# Fitting a minibinder to the helix and sheet of a DUF3168 protein

This site on a DUF3168 domain-containing protein from Pseudomonadota poses a mixed chemical problem. A helix and neighboring strands present aliphatic and aromatic side chains among glutamines and charged residues. A binder has to cover the nonpolar surface while leaving the polar groups either water or a partner.

The target sequence is: MIAEIRQRLLVAGTPFALVEGAVALAQLTDRPPQLPASYVFMVREASEPNDRMNGPVMQRTACDIAVVIIFEQLAEPLGEPAADELETMLAWERAQLIGFGGTTFEPLEHVSGELVQAKGGAVWWQDTYGTAYYQEEQT

The starting minibinder, 80 residues long, is: SPDRPLTEEDVARLLRLFRRVFGDAPDDPMTGAMFASLSRIFRELLRERGFTLDDVDFDELDEEFYEEMRRRYEEERRRR

Structure prediction before any mutation:
Amino acid sequence: MIAEIRQRLLVAGTPFALVEGAVALAQLTDRPPQLPASYVFMVREASEPNDRMNGPVMQRTACDIAVVIIFEQLAEPLGEPAADELETMLAWERAQLIGFGGTTFEPLEHVSGELVQAKGGAVWWQDTYGTAYYQEEQT
Amino acid sequence: SPDRPLTEEDVARLLRLFRRVFGDAPDDPMTGAMFASLSRIFRELLRERGFTLDDVDFDELDEEFYEEMRRRYEEERRRR
């Protein structure tokens, strides 16, 4: 799931110099080694009760997926050029991800977006997507 | 080396731990910036106390450890 979403953000026309997961995000000491960067990780998951009356256990697991965008902003206040760059990256990202899936996980739905940090010449934006997948008893 | 790279399992344990200790409020959900900061602070505190990730039972860390994490995180937020 996460790897597929990351690869979807690496197709031709990508604005991102790198697209990584939660391990890379957890190991950052400052900013990403290249910008603009995106980080994709599962924020939370919640399993629904077993769908089957009989036979092997099968559960639907709903997921929240964070897509973090980090880019360089050289001007202290967010000016028009920085807002245009962010809007362009968000439009591209959302065009790739809304409805993406349908084989191993449900098509992604955009849930929310927010500016999470703007300091040190770097802007952090987070989009959150909803999806789900199925887990089965292994026999 | 005392500071081995994080694994996917380590990250999953950190996410569960941070949700339990710091909570996910409907009005203030955990962000990628928060997760990155908390993960760095967690690793820094383990190193300072002479622990490695292999030595740690995530269920046995004391309240003083988590209070120090919270204090460092809040200090970072004030600088923003």
């Amino acid at each position: 799931m996460i790897a597929e979403i990351r690869q979807r953000l690496l197709v031709a026309g990508t604005p991102f110099a790198l697209v990584e997961g939660a391990v890379a995000l957890a190991q950052l000491t400052d900013r990403p080694p290249q910008l603009p960067a995106s980080y994709v990780f599962m924020v939370r998951e919640a399993s629904e009760p077993n769908d089957r009356m009989n036979g092997p256990v099968m559960q639907r697991t709903a997921c929240d997926i964070a897509v973090v965008i980090i880019f360089e902003q050289l001007a202290e206040p967010l000016g028009e050029p920085a807002a245009d760059e962010l809007e362009t990256m968000l439009a591209w990202e959302r065009a790739q991800l809304i409805g993406f899936g349908g084989t191993t996980f449900e098509p992604l739905e955009h849930v929310s977006g927010e500016l999470v940090q703007a300091k040190g010449g770097a802007v952090w934006w987070q989009d959150t997507y909803g999806t789900a997948y199925y887990q089965e008893e292994q026999t | 080396s005392p500071d081995r790279p994080l694994t996917e399992e380590d990250v999953a344990r950190l996410l569960r731990l941070f949700r339990r200790v710091f909570g996910d409020a409907p009005d203030d959900p955990m962000t990628g910036a928060m997760f990155a900061s908390l993960s760095r602070i967690f690793r820094e505190l383990l190193r300072e106390r002479g622990f490695t990730l292999d030595d740690v039972d995530f269920d046995e860390l004391d309240e003083e450890f988590y209070e120090e994490m919270r204090r460092r995180y809040e200090e970072e937020r004030r600088r923003r």

All structures and binding outcomes here are predictions, with no experimental measurements behind them.

Initially, the binder's opening loop and first helix lie against target A22, V23, A26 and Q27. Its second helix reaches from target L25 and A26 to W124 and Q126 on the sheet, and its C terminus meets target Q117. Mutations always refer to the binder, and each variant is built from and compared with the current lead, the best design so far.

## Along the target's strands

The first variant is R19F+T31M. Binder R19 hydrogen-bonds to the backbone of target V43 and rests against R44, while binder T31 touches target V116. The predicted effect on binding is strongly detrimental. No reliable complex emerges, perhaps in part because phenylalanine cannot replace arginine's hydrogen bond.

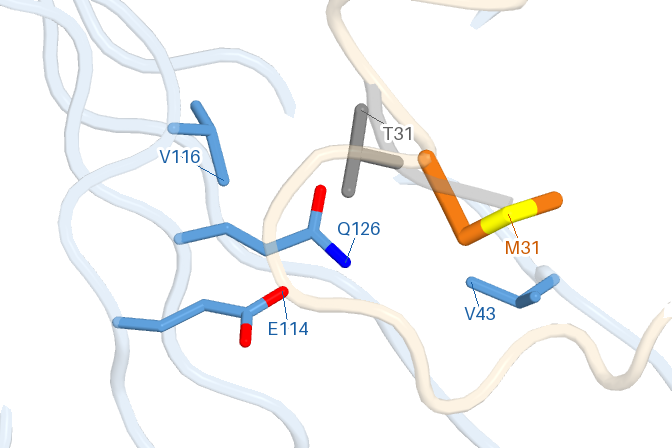
T31M, overlaid on the earlier pose, near target V43, E114, V116 and Q126, with the old side chain gray, the new one orange and target residues blue. Throughout, dashed lines are the polar contacts of just the one model drawn; only those that persist from model to model count as bonds in the text.

T31N+G32I alters the contact with target V116 and the adjacent glycine, whose backbone hydrogen-bonds to target Q126. With these mutations, the binder is expected to bind far less strongly. Its placement becomes uncertain. A branched side chain may fit poorly where glycine approaches the sheet, though this pair does not separate the two changes.

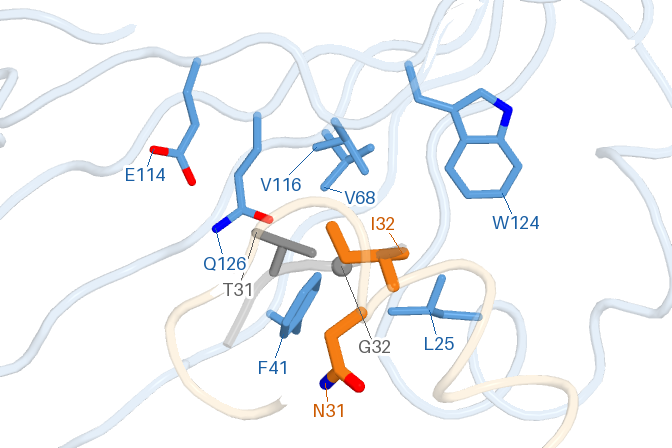
G32I and T31N with target L25, F41, V68, E114, V116, W124 and Q126.

## The target's helix and aromatic patch

In L6Y+A33M, the original leucine lies against target A26 and Q27, and the alanine against target W124. Versus the current lead, predicted binding is much stronger, and both mutations are carried forward. Binder Y6 keeps leucine's contacts, including a backbone hydrogen bond to target Q27, while M33 extends to target V116 and Q117. Binder R43 shifts its hydrogen bond from target A26 to Q27, and binder R80 gains a backbone bond to target K119. Larger side chains may bury more surface, but neither can take the credit alone.

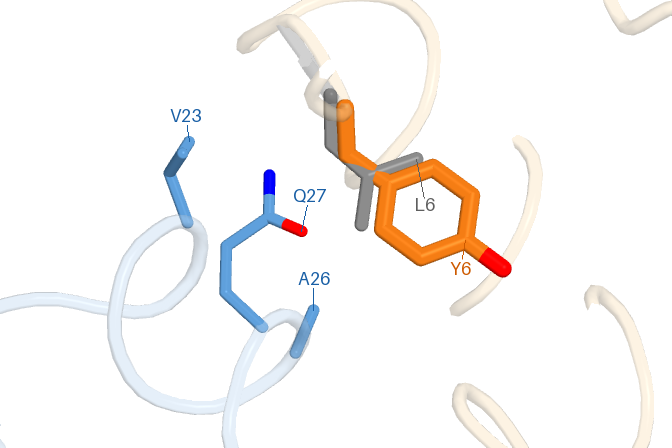
L6Y beside target V23, A26 and Q27.

Next comes L15M+F18I+M33A+R79E. Binder L15 touches target F41 and M33 spans target V116, Q117 and W124, while the other two positions have no persistent contact. The computed call is a gain, making this the current lead. M15 still meets target F41, A33 retains target Q117 and W124, and binder A36 regains W124. Binder R80 trades its bond to target K119 for one to Q117. These contacts do not readily explain the gain, but methionine at position 33 appears dispensable.

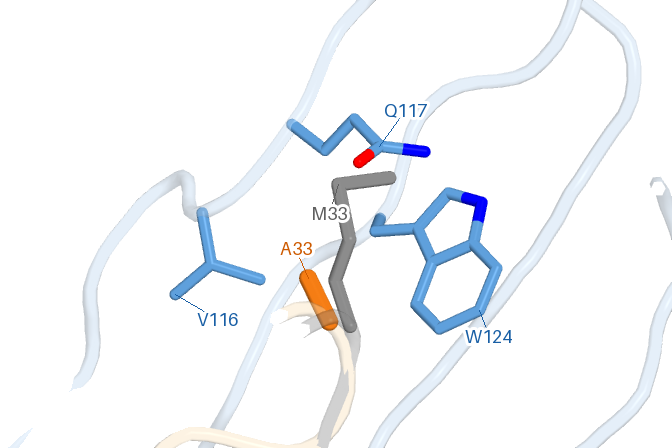
M33A beside target V116, Q117 and W124.

T31A+R43N replaces the threonine on target V116 and an arginine that now only grazes target A26 and Q27. Prediction classifies it as strongly affinity-reducing. A31 meets target V43 instead, and N43 bonds to the backbone of target A26. Although contacts form elsewhere, binder A33 loses target Q117 and W124, suggesting an unfavorable shift across the sheet.

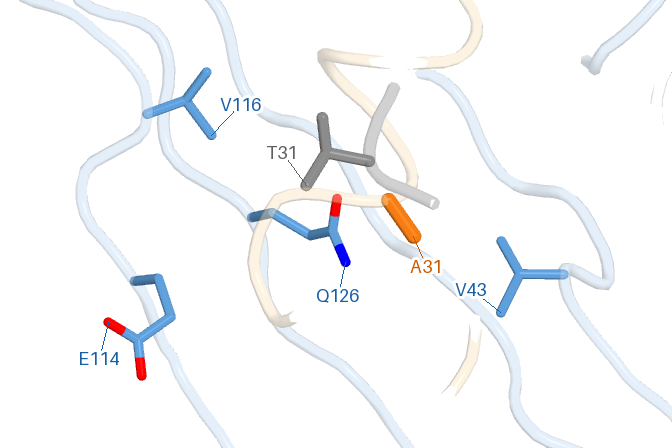
T31A with target V43, E114, V116 and Q126.

M15L+R19N+D24S+F35H changes both packing and polar contacts. Binder M15 touches target F41, R19 bonds to target V43, D24 forms a salt bridge with target R44, and F35 covers target A22, L25 and A26. The takeaway is that modelled binding deteriorates sharply. L15, N19 and S24 make no lasting contact, and H35 loses target A22. The shorter polar side chains probably cannot reach the strand.

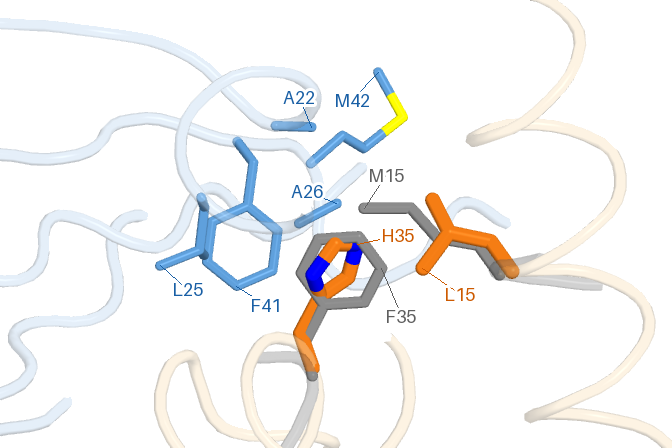
F35H and M15L with target A22, L25, A26, F41 and M42.

G32I+F35V enlarges the glycine at target Q126 and shrinks the phenylalanine on the target helix. The computed effect is highly unfavorable. I32 keeps the backbone bond and touches target L25, L28, Y39, F41, V68 and W124, but V35 retains only L25. Binder M15 leaves target F41, binder D24 loses its salt bridge, and binder Y6 loses its backbone bond. New packing in one place may thus come at the expense of the wider fit.

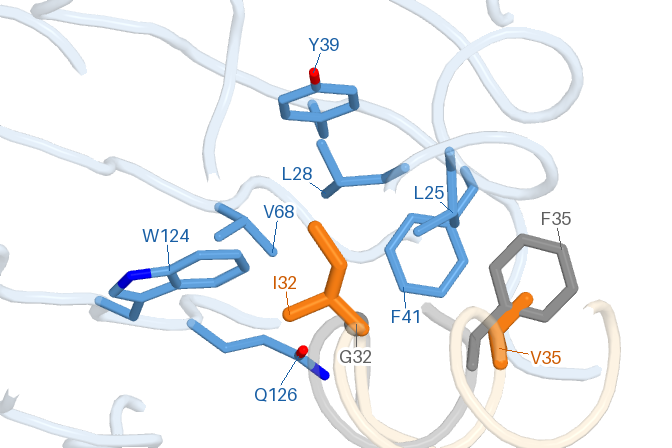
G32I and F35V with target L25, L28, Y39, F41, V68, W124 and Q126.

## The binder's termini and central contacts

Y6E+E8I replaces the tyrosine on target A26 and Q27 and the glutamate on target V23. So mutated, the binder is predicted to bind much less strongly. There is no dependable pose to inspect, but placing a carboxylate against alanine could carry a desolvation cost.

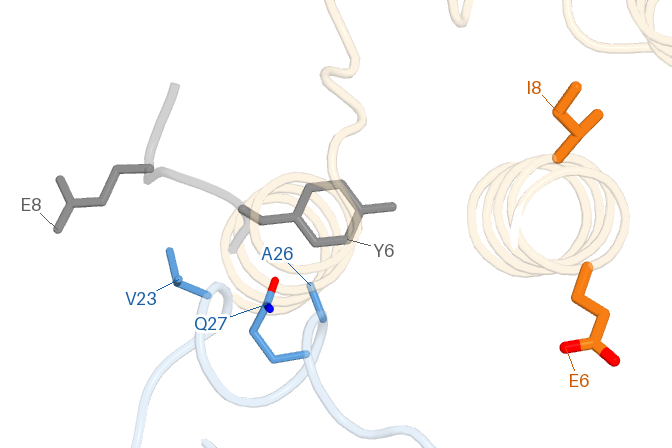
Y6E and E8I, overlaid on the earlier pose, with target V23, A26 and Q27.

In P5E+Y6L+M15A+G32L, the proline brushes target Q27, the tyrosine covers A26 and Q27, the methionine meets F41, and the glycine bonds to Q126. Against the current lead, expected binding is far weaker. The binder finds no convincing placement, with added bulk at position 32 and reduced packing at 15 both plausible causes.

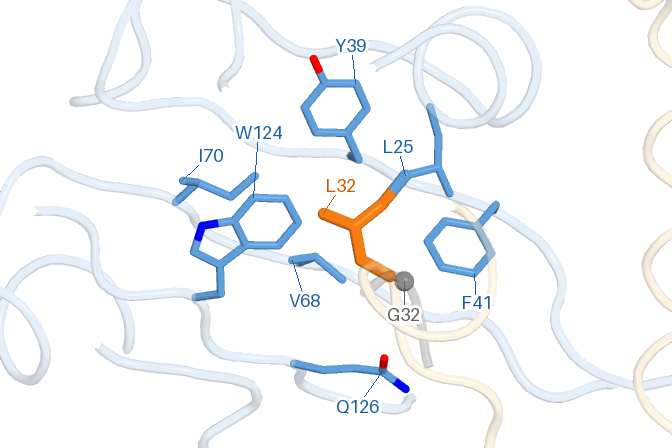
G32L among target L25, Y39, F41, V68, I70, W124 and Q126.

Y66L+R80Q pairs a third-helix position that lacks stable target contact with the terminal arginine, which bonds to target Q117 but sits near the positive K119. The predicted call is a gain, and this variant becomes the current lead. Q80 keeps the hydrogen bond and lies against both target residues, while L66 stays out of contact. Relief of charge repulsion is a reasonable explanation, although Y66L may contribute indirectly.

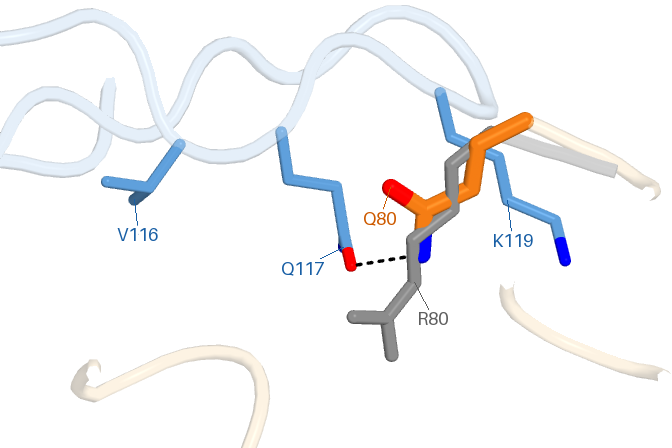
R80Q beside target V116, Q117 and K119.

A33Y+A36G+S39Y+Q80Y remodels the second helix and the terminus. Binder A33 touches target V116, Q117 and W124, A36 meets target L25 and W124, S39 meets target A26, and Q80 bonds to target Q117. The computed classification is severely affinity-reducing. No trustworthy complex results. The tyrosines may crowd the interface, and glycine may loosen the helix.

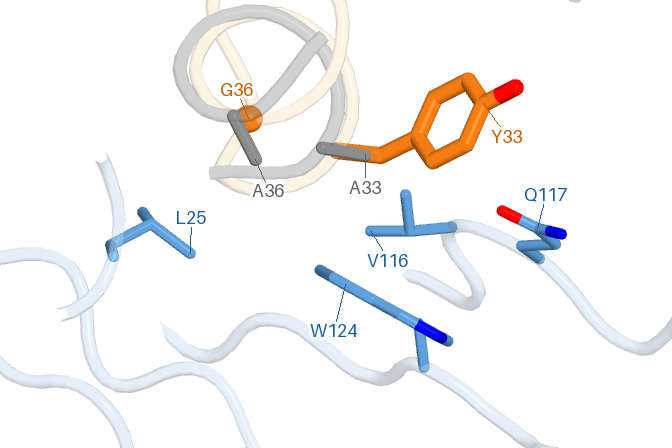
A33Y and A36G with target L25, V116, Q117 and W124.

P5E+T31N changes the proline skimming target Q27 and the threonine on target V116. Here predicted binding holds about steady, and the current lead is retained. E5 rests on target Q27 and N31 preserves the V116 contact, so asparagine seems an adequate substitute. This points to G32I as the likelier problem in T31N+G32I.

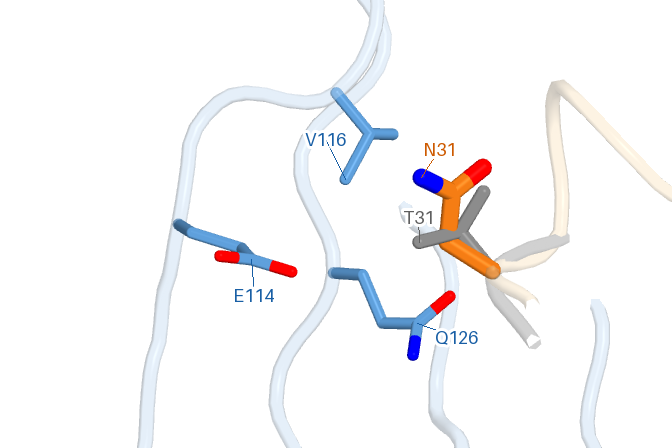
T31N beside target E114, V116 and Q126.

## The binder's first helix and both ends of its chain

Y6T+R19L removes the ring on target A26 and Q27 and the hydrogen-bond donor to target V43. The modelled effect is strongly detrimental. T6 touches target V23 and Q27, L19 has no sustained contact, and binder Q80 loses target Q117. A new bond from binder R43 to the backbone of target L28 apparently cannot compensate.

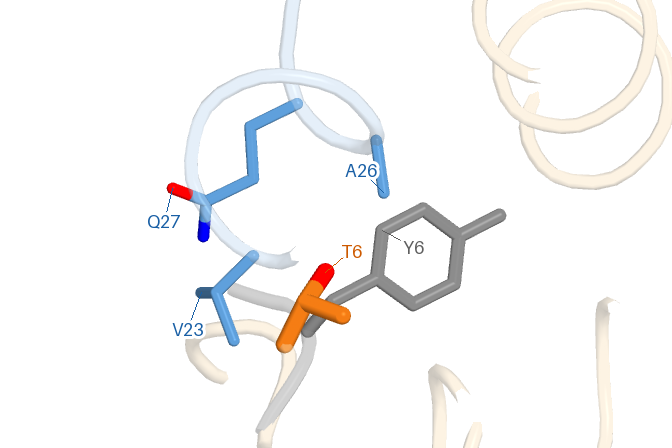
Y6T beside target V23, A26 and Q27.

V11N+R19A changes the valine on target A22 and V23, along with the arginine bonded to target V43. With this pair, binding is expected to be far weaker. N11 keeps valine's neighbors, whereas A19 disengages. Every replacement tried for binder R19 accompanies a large predicted loss, suggesting that its hydrogen bond matters, though a polar amide on nonpolar surface may also cost something here.

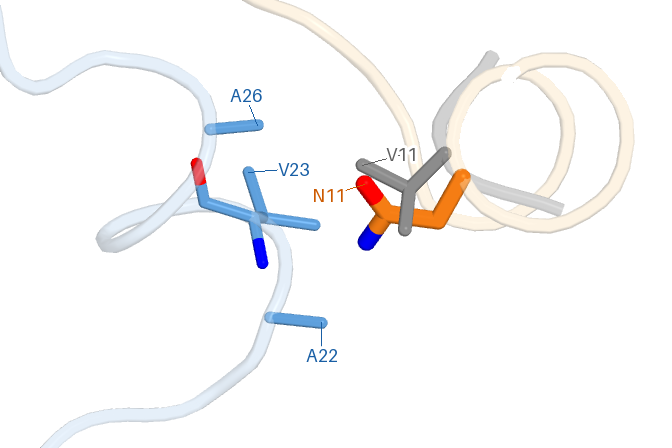
V11N beside target A22, V23 and A26.

In Y6L+V21K+S39E+Q80R, the tyrosine and serine both touch target A26, the glutamine meets target Q117 and K119, and the valine has no regular partner. Relative to the current lead, computed binding is much weaker. The pose is unresolved, but a charge beside target A26 and renewed repulsion from target K119 are possible liabilities.

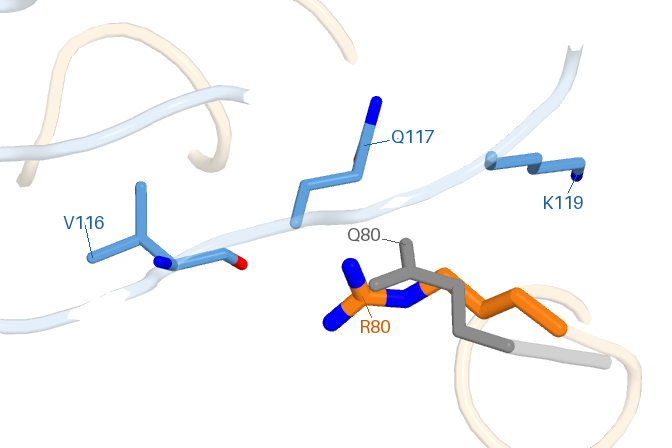
Q80R, overlaid on the earlier pose, with target V116, Q117 and K119.

Y6L+Q80R makes just the two reversions, replacing the tyrosine on target A26 and Q27 and the glutamine on target Q117 and K119. The predicted call is a loss, though a smaller one. L6 keeps the packing and gains a backbone bond to target Q27, and binder R43 bonds to the target backbone, yet R80 only grazes its partners. The lost bond to target Q117 may matter, as may the missing ring.

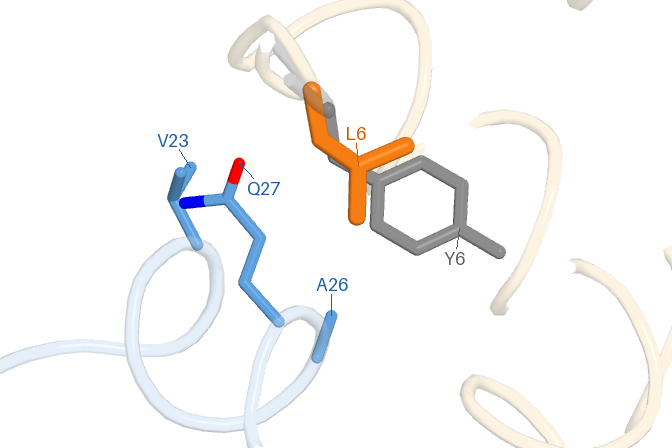
Y6L beside target V23, A26 and Q27.

## Where the binder's second helix meets the sheet

P5E+M15A+M30L+G32I alters light contacts from binder P5 to target Q27 and from binder M30 to target V43 and Q126. It also replaces the methionine on target F41 and the glycine bonded to Q126. Prediction classes it as strongly affinity-reducing. No clear binding mode appears. Since P5E is tolerated alongside T31N, suspicion falls on the other mutations.

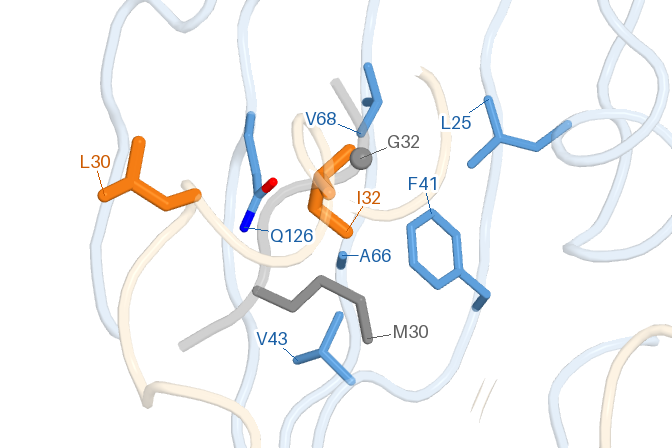
G32I and M30L with target L25, F41, V43, A66, V68 and Q126.

T31A+G32L trims the residue on target V116 and enlarges the one at target Q126. The takeaway is a steep decline in predicted binding. The binder cannot be placed reliably, again consistent with little room at position 32, although T31A may share the blame.

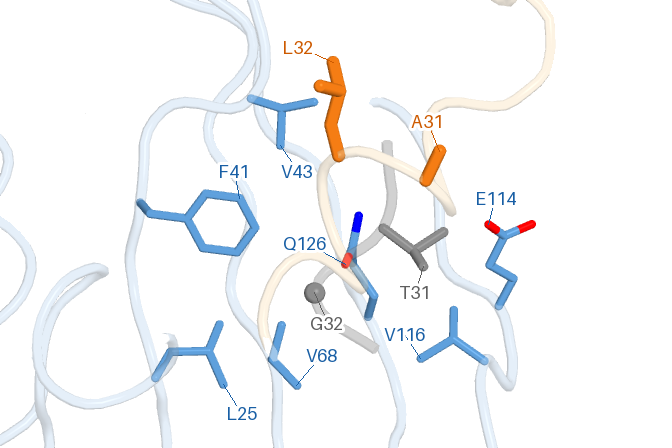
G32L and T31A, overlaid on the earlier pose, with target L25, F41, V43, V68, E114, V116 and Q126.

G32Q+A33M+F35L+A36Q replaces the glycine at target Q126, both alanines on target W124, and the phenylalanine on the target helix. The expected effect on binding is highly detrimental. No credible pose emerges. Methionine at 33 is accommodated in an earlier lead, so the bulky, polar glutamines or the lost ring seem likelier causes.

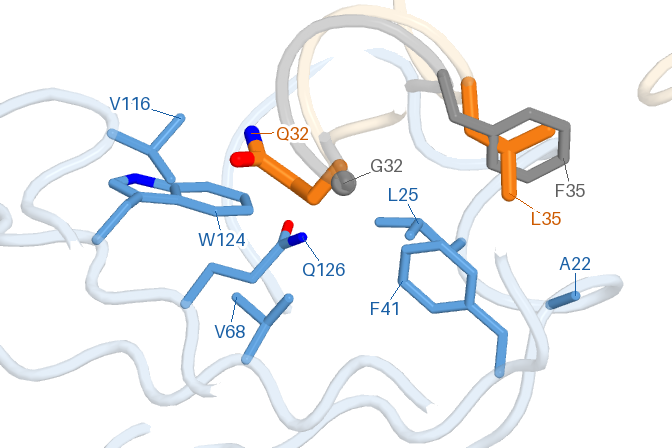
G32Q and F35L with target A22, L25, F41, V68, V116, W124 and Q126.

## The interface as a whole

The best design overall is the lead established by Y66L+R80Q. It differs from the start by L6Y+L15M+F18I+Y66L+R79E+R80Q and is predicted to bind far better, with a confidently modelled interface.

Its sequence is: SPDRPYTEEDVARLMRLIRRVFGDAPDDPMTGAMFASLSRIFRELLRERGFTLDDVDFDELDEEFLEEMRRRYEEERREQ

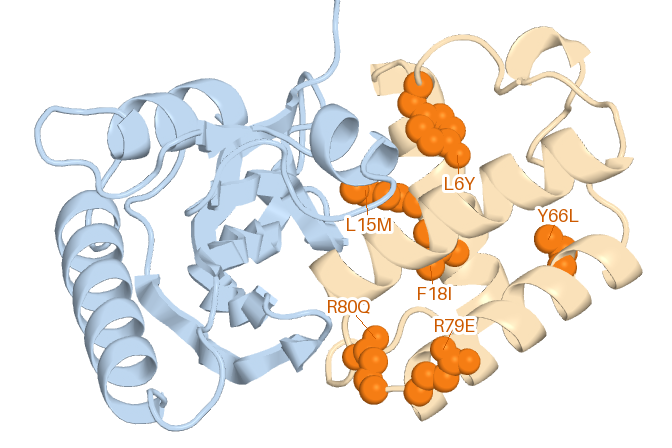
The final complex, with the target pale blue, the binder pale orange and side chains that differ from the start as orange spheres.

Because the mutations come in groups, preferences at single positions remain inferences. At the center, the predictions favor small binder residues: G32 with its backbone bond to target Q126, and A33 and A36 against target W124. Position 33 also accepts methionine, and position 31 takes threonine or asparagine against target V116. Around this center they favor nonpolar cover, with binder Y6, V11 and F35 on the target helix and methionine, or possibly leucine, at position 15 on target F41.

At the polar margins, the predictions favor binder R19 reaching the backbone of target V43, binder D24 pairing with target R44, and a neutral Q80 beside target Q117 and K119. They disfavor designs that put a bulky side chain at binder position 32, replace R19 or F35, add negative charge at 6 or 39, or return a positive side chain to the neighborhood of target K119.